The target is a hydrolase of the haloacid dehalogenase (HAD) family, and the binder is a nanobody modelled against a mostly helical patch on its surface.

Target sequence: MAKLISFDIDGTLEAGDPPGFLSMEVVRTAQKLGYLVGSCSDRPISTQERIWDEHGISVDFTVLKQNLGDVMARFQADVYYHVGDTDIDRFFADKAGFQFIEALAEEWRLQITDIPV

Starting nanobody: DVQLVESGGGLVQAGGSLRLSCAASGFTFSNSYMYWGRQAPGKGREWVSGINGDGSTKAYASSVKGRFTISRDNAKNTLYLQMNNLKPEDTALYYCARDDSNYNGGGVDYWGQGTQVTVSS

In silico complex, binder last:
């Protein structure tokens, strides 16, 4: 069964404002590894979609941070990750039952490379 | 009827402090996760802080961590935001919001009209 990653944008991905440390290639790599991917951000849905389009990435979902639980209801996966950089990201991830990954390059890479298929 | 009424906003000089209040009615306040959000003119909305029902878990956006403190008084059905060391970039409409605790996939289902905070340099 698939695995799922939700990404915050601002402060997490390089396309964010403020820009984060994670390259957009991290998202493409997750897709190549078979992950369901999408964004969970304070930005309006249309803004999130535009960012993905500008980088040529077709994601599976876009939600507001308070609506992260809708992703779990909508997609069945063996594990649900949320990658973010703030207490607010952790707060909504914990509330929704997502496993929170702080957007530090070292911690991120260790977790994604260790995920069984 | 669910109501959330913010107060305590105003004009303050940089470095100053304000305490915002959110008077809640029409629901069991102590069972609800509550949030403070803000929206500056011409900017998107952002979540500033969150707190669980008994106040044991609190979260802050990185831009306000160490300067703002969320709290609640469940006996008075009131949510607070203590804002210290205010900066011009904190200028925004501040609103409180209630989490939809009865809907597992839901989000915020009620928010107030907001209270304006203006920080002059």
């Amino acid at each position: 069964m698939a695995k799922l990653i939700s990404f915050d944008i601002d402060g997490t991905l390089e396309a964010g404002d403020p820009p984060g440390f994670l390259s957009m290639e991290v998202v493409r790599t997750a897709q190549k590894l078979g992950y369901l991917v999408g964004s969970c951000s304070d930005r309006p849905i249309s803004t999130q979609e535009r960012i993905w389009d500008e980088h040529g990435i077709s994601v599976d979902f876009t939600v507001l941070k308070q609506n992260l639980g809708d992703v779990m209801a909508r997609f069945q996966a063996d594990v649900y990750y949320h990658v973010g950089d703030t207490d607010i990201d952790r707060f909504f991830a914990d509330k929704a039952g997502f496993q929170f990954i702080e957007a530090l390059a070292e911690e991120w890479r260790l977790q994604i490379t260790d995920i069984p298929v | 009827d669910v109501q959330l009424v913010e107060s305590g906003g105003g004009l303050v000089q940089a470095g100053g402090s304000l305490r915002l209040s959110c008077a809640a009615s029409g629901f069991t306040f102590s069972n609800s996760y509550m949030y403070w959000g803000r929206q500056a003119p011409g900017k998107g909305r952002e979540w500033v802080s969150g707190i669980n029902g008994d106040g044991s878990t609190k979260a802050y956006a990185s831009s306000v961590k160490g300067r703002f403190t969320i709290s609640r008084d469940n006996a008075k059905n009131t949510l607070y935001l203590q804002m210290n060391n205010l900066k011009p970039e904190d200028t925004a409409l501040y609103y409180c919001a209630r989490d939809d605790s009865n809907y597992n996939g839901g989000g915020v289902d009620y928010w107030g009209q907001g209270t304006q905070v203006t920080v002059s340099s």

The target's site runs along a helix carrying hydrophobic Ile88, Phe91 and Phe92 among charged Asp87, Arg90, Asp94 and Lys95. Beside it lie Gln66, Asn67, Gly69 and Asp70. Numbering is sequential along each chain and follows no antibody scheme. All structures and binding outcomes here are computed, not measured.

## Candidate 1: position 99

In the binder's CDR3 loop, Asp99 lies against target Lys95 and forms a salt bridge with it. Does glutamate in place of Asp99 improve, impair or maintain binding?

It is predicted to impair it, and the complex cannot be modelled reliably. The charge is unchanged, so the extra length may misplace the carboxylate.

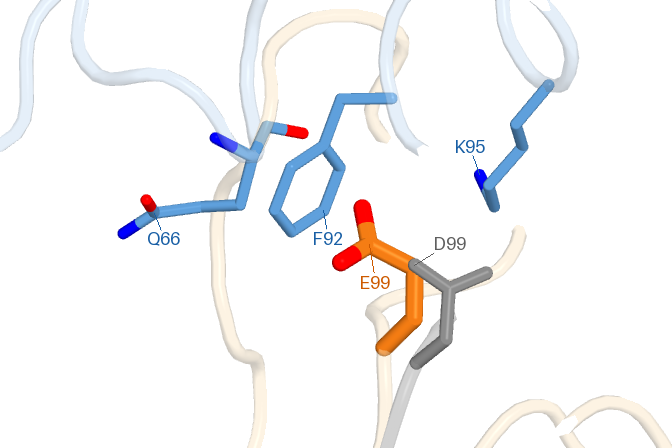
Glutamate in place of Asp99, overlaid on the earlier pose near target Gln66, Phe92 and Lys95, with the old side chain gray, the new orange and target residues blue. Throughout, dashed lines are the polar contacts of just the one model drawn; some don't hold up in repeat predictions, and the text doesn't count them.

## Candidate 2: position 57

Thr57 in CDR2 rests on target Phe91. Should phenylalanine in place of Thr57 bind worse than the best design so far?

Yes, predicted binding is worse. No dependable arrangement emerges, though an aromatic ring may simply be too bulky here.

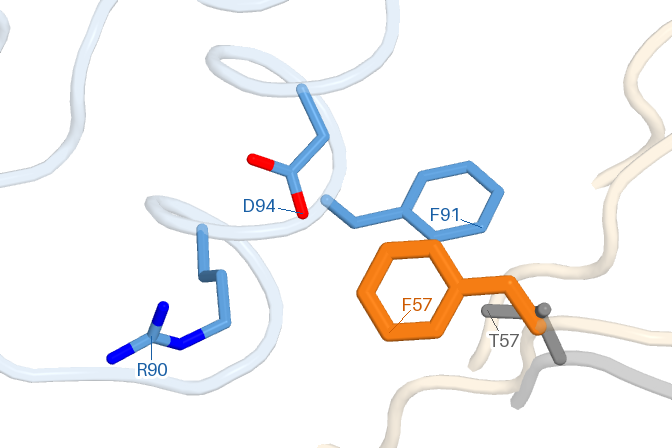
Phenylalanine in place of Thr57, with target Arg90, Phe91 and Asp94.

## Candidate 3: CDR1 and CDR3

Tyr33 in CDR1 sits against target Phe91 and Lys95. In CDR3, Gly105 grazes target Gly69 and Asp70, Gly106 skims target Gln66, Asn67, Asp70 and Lys95, and Val108 meets target Gln66. How does binding shift with phenylalanine in place of Tyr33, proline in place of Gly105, glutamate in place of Gly106 and methionine in place of Val108?

Predicted binding shifts downward. The nanobody's placement becomes uncertain, and no single edit can be blamed.

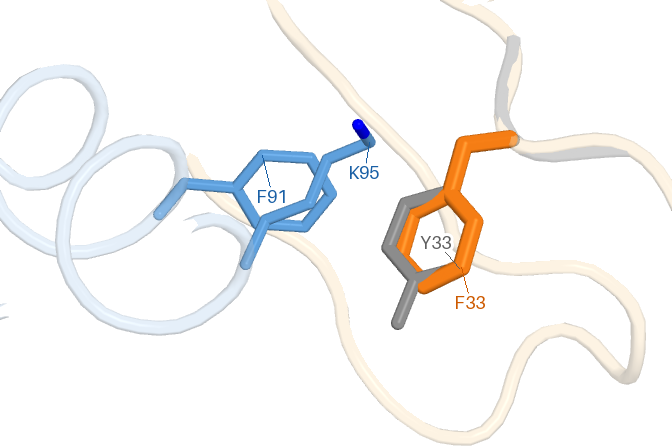
Phenylalanine in place of Tyr33, overlaid on the earlier pose near target Phe91 and Lys95.

## Candidate 4: position 50

Gly50 in CDR2 lightly touches target Ile88 and Phe91. Will glutamate in place of Gly50 help, hurt or preserve binding?

It is expected to hurt. Without a trustworthy model of the complex, one can only infer that a large charged group suits these hydrophobic neighbours poorly.

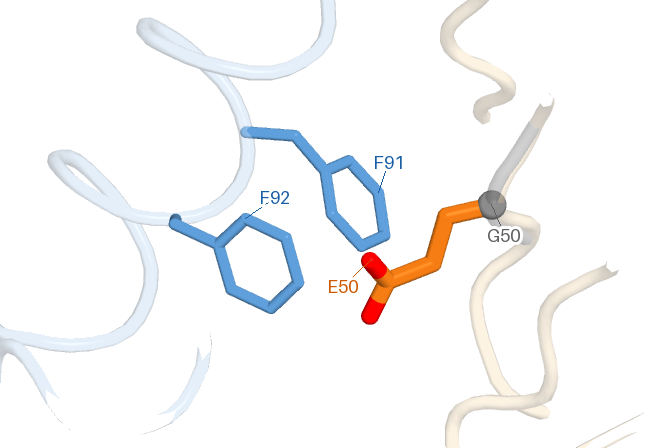
Glutamate in place of Gly50, overlaid on the earlier pose near target Phe91 and Phe92.

## Candidate 5: position 58

Lys58 in CDR2 has no lasting contact with the target. Should threonine in place of Lys58 weaken binding?

No, it is predicted to bind better, and the edit is carried forward. Thr58 only brushes target Asp87 and Phe91. Elsewhere, binder Gly105 gains a backbone hydrogen bond to target Lys95, while framework Trp47 loses its hydrogen bond and packing with target Gln66. The benefit may come indirectly, from the interface resettling.

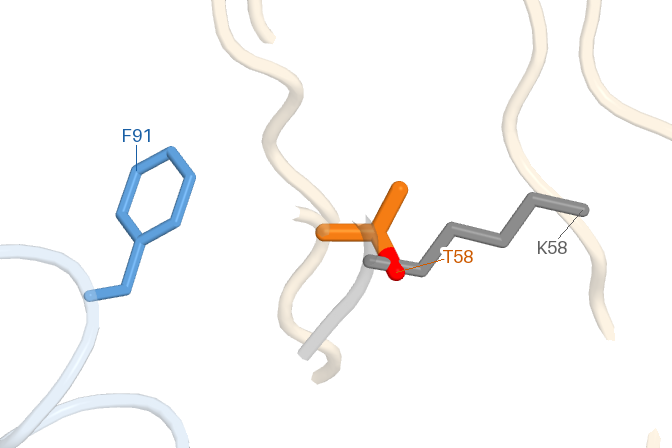
Threonine in place of Lys58, with target Phe91.

## Candidate 6: position 57

Binder Thr57 still leans on target Phe91. How does binding change, if at all, with isoleucine in place of Thr57?

Computed binding rises, and Ile57 joins Thr58 in the best design so far. It lies against target Phe91 and Asp94. Binder Tyr33 gains a hydrogen bond to that aspartate, although binder Tyr35 leaves target Phe92. A medium-sized branched hydrocarbon probably covers this surface without crowding it.

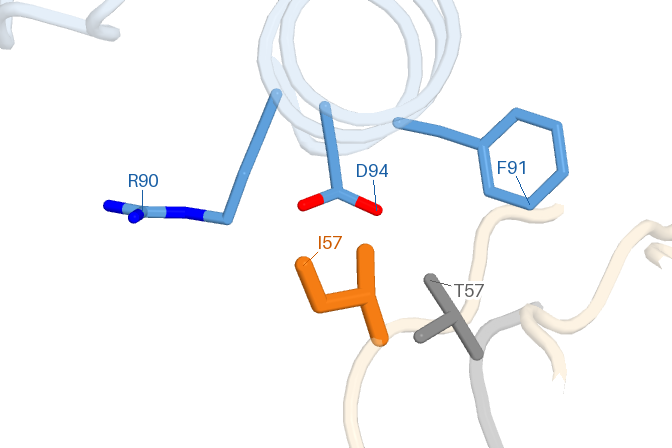
Isoleucine in place of Thr57, with target Arg90, Phe91 and Asp94.

## Candidate 7: position 99

Binder Asp99 pairs with target Lys95. Does tyrosine in place of Asp99 improve, impair or maintain binding?

It greatly impairs predicted binding. The ring contacts target Phe91, Phe92 and Lys95, but the salt bridge disappears, the nanobody shifts, and its Tyr35 leaves target Phe91. The added packing apparently cannot compensate while nothing replaces the lost charge.

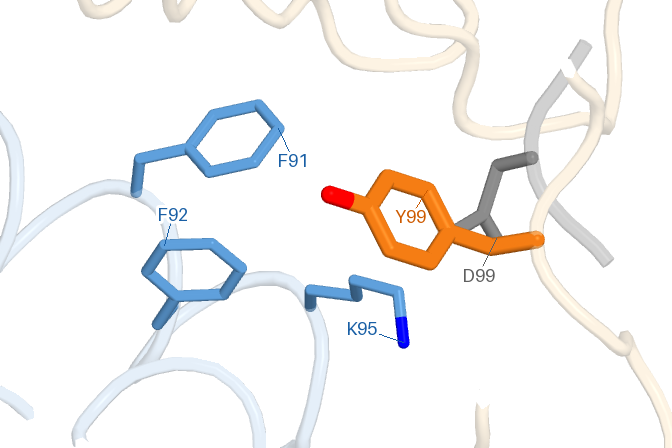
Tyrosine in place of Asp99, with target Phe91, Phe92 and Lys95.

## Candidate 8: all three CDRs

Binder Tyr33 covers target Phe91 and Lys95 and hydrogen bonds to Asp94. Binder Thr58 brushes target Asp87 and Phe91, and binder Asp99 pairs with target Lys95. Tyr103 in CDR3 hydrogen bonds to target Asn67, Asp70 and, through its backbone, Lys95. Should binding worsen with tryptophan in place of Tyr33, tyrosine in place of Thr58, leucine in place of Asp99 and phenylalanine in place of Tyr103?

Yes, the prediction is far worse. Trp33 and Leu99 both meet target Phe91 and Lys95, Tyr58 grazes target Phe91, and Phe103 disengages. Losing the salt bridge and hydrogen bonds is a plausible cause, though the edits' effects cannot be separated.

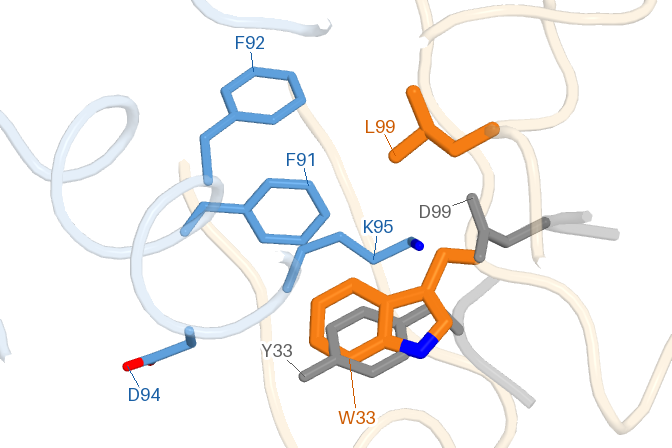
Tryptophan in place of Tyr33 and leucine in place of Asp99, with target Phe91, Phe92, Asp94 and Lys95.

## Candidate 9: position 105

The backbone of binder Gly105 hydrogen bonds to target Lys95. Which way does binding move with aspartate in place of Gly105?

It moves down in the prediction. Asp105 finds no stable partner, and binder Tyr35 leaves target Phe91. With its present neighbours, this position may need glycine's flexibility.

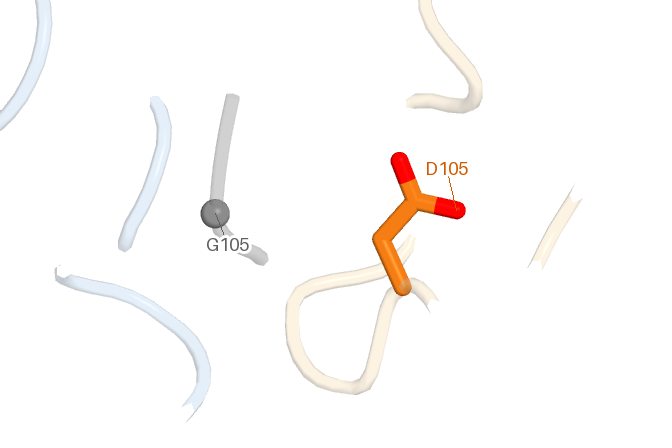
Aspartate in place of Gly105, with the old binder overlaid on the new pose.

## Candidate 10: position 101

Ser101 in CDR3 has no regular target partner. Will asparagine in place of Ser101 strengthen, weaken or preserve binding?

It is predicted to weaken it. Asn101 has no such partner either, so the contacts leave this unexplained.

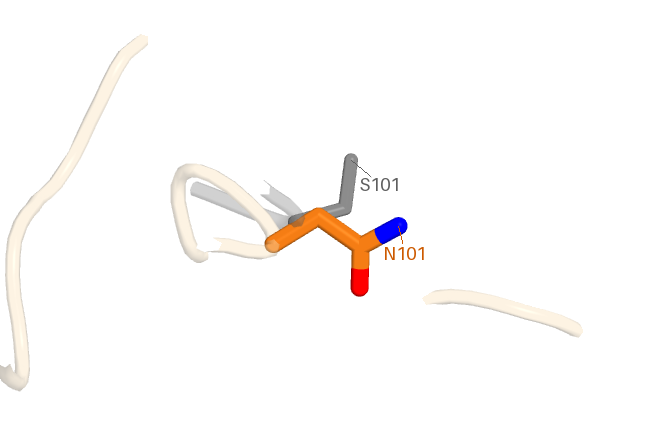
Asparagine in place of binder Ser101.

## Candidate 11: position 104

Asn104 in CDR3 skims target Gly69, Lys95 and Ala96. Should leucine in place of Asn104 bind worse than the best design so far?

Yes, modelled binding is worse. Those light contacts vanish, as does binder Tyr35's packing against target Phe91. Asparagine's polar amide may help position the loop.

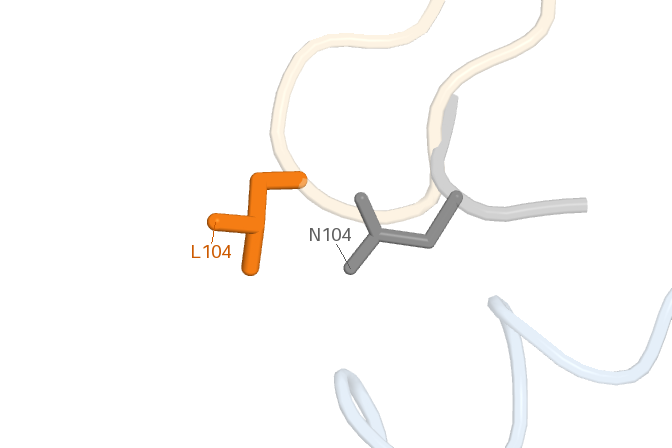
Leucine in place of Asn104, with the old binder overlaid on the new pose.

## Candidate 12: position 105

Binder Gly105 holds target Lys95 through its backbone. How does binding shift with leucine in place of Gly105?

Predicted binding falls. Leu105 loses that hold, although binder Tyr103 gains contact with target Gln66. As with aspartate, a side chain seems to disturb the loop in its current form.

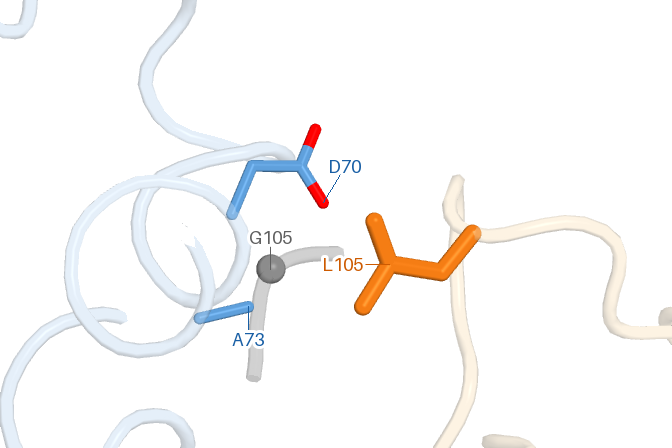
Leucine in place of Gly105 near target Asp70 and Ala73, with the old binder overlaid on the new pose.

## Candidate 13: position 58

Binder Thr58 just reaches target Asp87 and Phe91. Does arginine in place of Thr58 improve, impair or maintain binding?

It is expected to impair it. Arg58 grazes target Asp87 without forming a salt bridge, and binder Tyr35 leaves target Phe91. Since lysine also trails threonine, long positive side chains seem ill suited here.

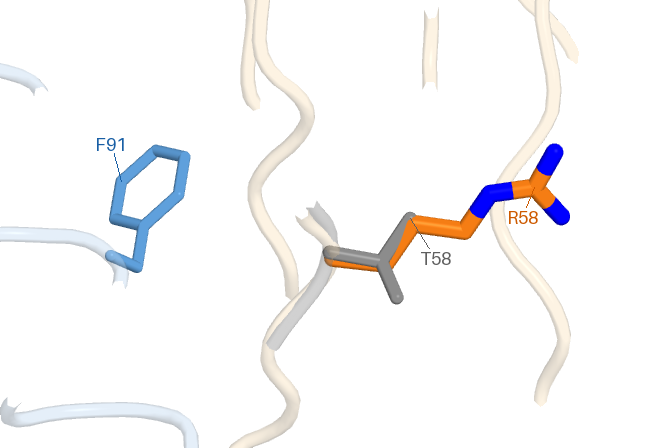
Arginine in place of Thr58, with target Phe91.

## Candidate 14: position 104

Binder Asn104 lightly contacts target Gly69, Lys95 and Ala96. Should glycine in place of Asn104 weaken binding?

Yes, computed binding is weaker. Gly104 keeps only a faint contact with target Gly69, and binder Tyr35 slips off target Phe91. Extra flexibility appears to be no substitute for the amide.

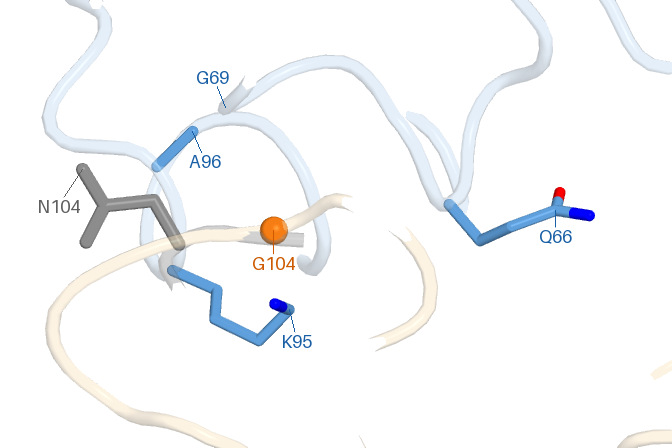
Glycine in place of Asn104, with target Gln66, Gly69, Lys95 and Ala96.

## Candidate 15: positions 102, 103, 104 and 106

Binder Asn102 has no steady partner, Tyr103 bonds to target Asn67, Asp70 and Lys95, Asn104 skims the surface nearby, and Gly106 shares a backbone hydrogen bond with target Gln66. How does binding shift with tyrosine in place of Asn102, proline in place of Tyr103, glycine in place of Asn104 and serine in place of Gly106?

The prediction shifts downward. The nanobody moves, Tyr102 brushes target Lys95, and the other edited residues lose contact. A new hydrogen bond from binder Ser101 to that lysine apparently cannot offset the combined losses.

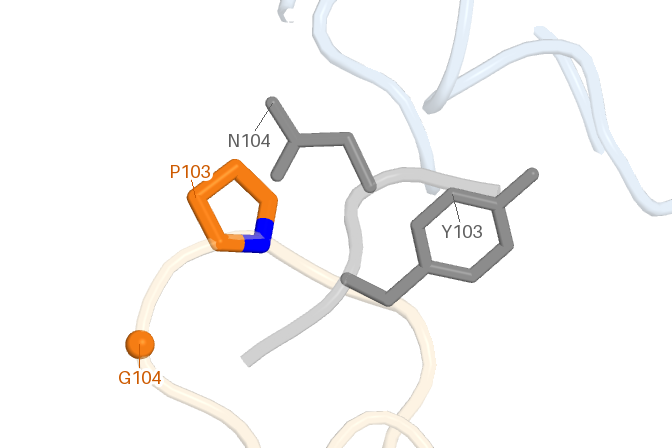
Proline in place of Tyr103 and glycine in place of Asn104, with the old binder overlaid on the new pose.

## Candidate 16: positions 99, 101, 105 and 106

Binder Asp99 and Gly105 both engage target Lys95, Ser101 has no steady partner, and Gly106 bonds to target Gln66's backbone. Does binding improve, decline or hold with tyrosine in place of Asp99, asparagine in place of Ser101, aspartate in place of Gly105 and serine in place of Gly106?

It is predicted to improve, and all four edits are carried forward. Tyr99 lies against target Phe91, Phe92 and Lys95, while Asp105 now supplies the salt bridge to that lysine. Asp105 also meets target Asn67 and makes a backbone hydrogen bond to target Asp70, despite their like charges. Ser106 grazes target Asp70, Asn101 stays unengaged, and binder Tyr35 leaves target Phe91.

The first three edits each fare worse alone, so context matters. Moving the salt bridge to position 105 may free position 99 for a ring, perhaps with Ser106 reshaping the loop.

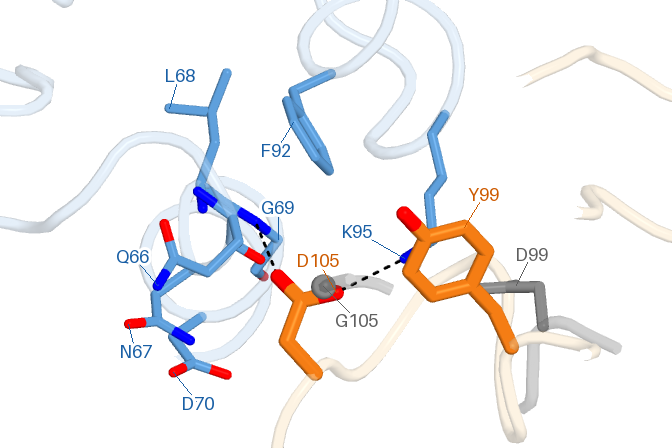
Aspartate in place of Gly105 and tyrosine in place of Asp99, with target Gln66 through Asp70, Phe92 and Lys95.

## Candidate 17: position 99

Binder Tyr99 now rests on target Phe91, Phe92 and Lys95. Should aspartate in place of Tyr99 bind worse than the best design so far?

Yes, predicted binding is far worse. Asp99 regains its salt bridge to target Lys95 but loses both phenylalanines. This isolates tyrosine's value in the edited loop, where packing probably matters more than another acid.

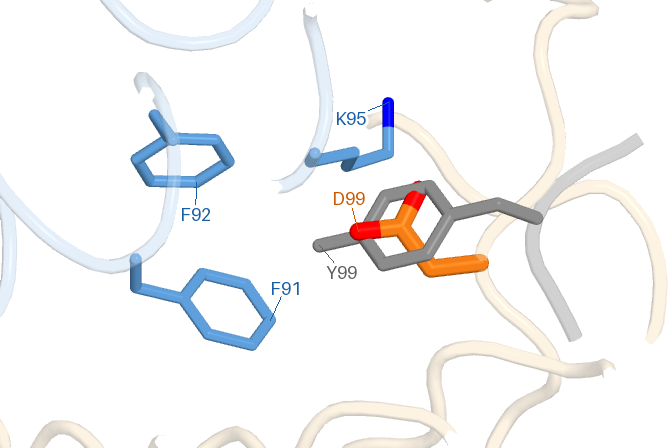
Aspartate in place of Tyr99, with target Phe91, Phe92 and Lys95.

## Candidate 18: position 101

Binder Asn101 makes no lasting target contact. How does binding change, if at all, with aspartate in place of Asn101?

Computed binding drops. Asp101 is equally unengaged, so the contacts offer no explanation.

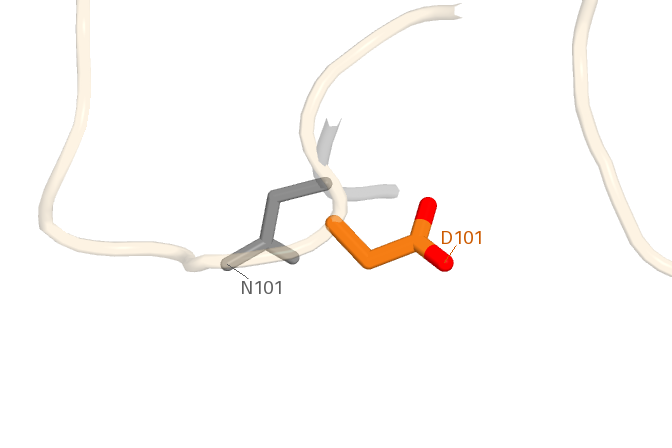
Aspartate in place of binder Asn101.

## What the predictions favor

Candidate 16 is the best overall, carrying Ile57, Thr58, Tyr99, Asn101, Asp105 and Ser106. It is predicted to bind far better than the start, with moderate confidence in its modelled interface.

Final nanobody: DVQLVESGGGLVQAGGSLRLSCAASGFTFSNSYMYWGRQAPGKGREWVSGINGDGSITAYASSVKGRFTISRDNAKNTLYLQMNNLKPEDTALYYCARYDNNYNDSGVDYWGQGTQVTVSS

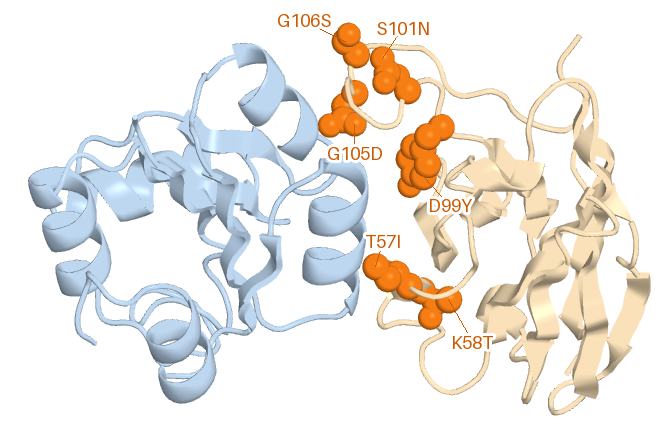
The whole final complex, with the target pale blue, the binder pale orange and side chains that differ from the start as orange spheres.

The predictions favor surrounding target Phe91 with the binder's aromatic Tyr33, Trp47 and Tyr99, branched Ile57 and small Ala59. Polar contacts border this patch: binder Tyr33 hydrogen bonds to target Asp94, while the binder's Lys65 side chain and Tyr60 backbone hold target Asp87. Target Lys95 appears to want an aspartate partner, and tyrosine at binder position 99 is favored only in the edited loop where Asp105 provides one.

In the binder, the predictions disfavor glutamate at 50 or 99, phenylalanine at 57, long positive side chains at 58, aspartate at 101, leucine or glycine at 104, and aspartate or leucine as a lone edit at 105. CDR3 is best judged as a whole, because edits that lower predicted binding separately can belong to a combination that raises it.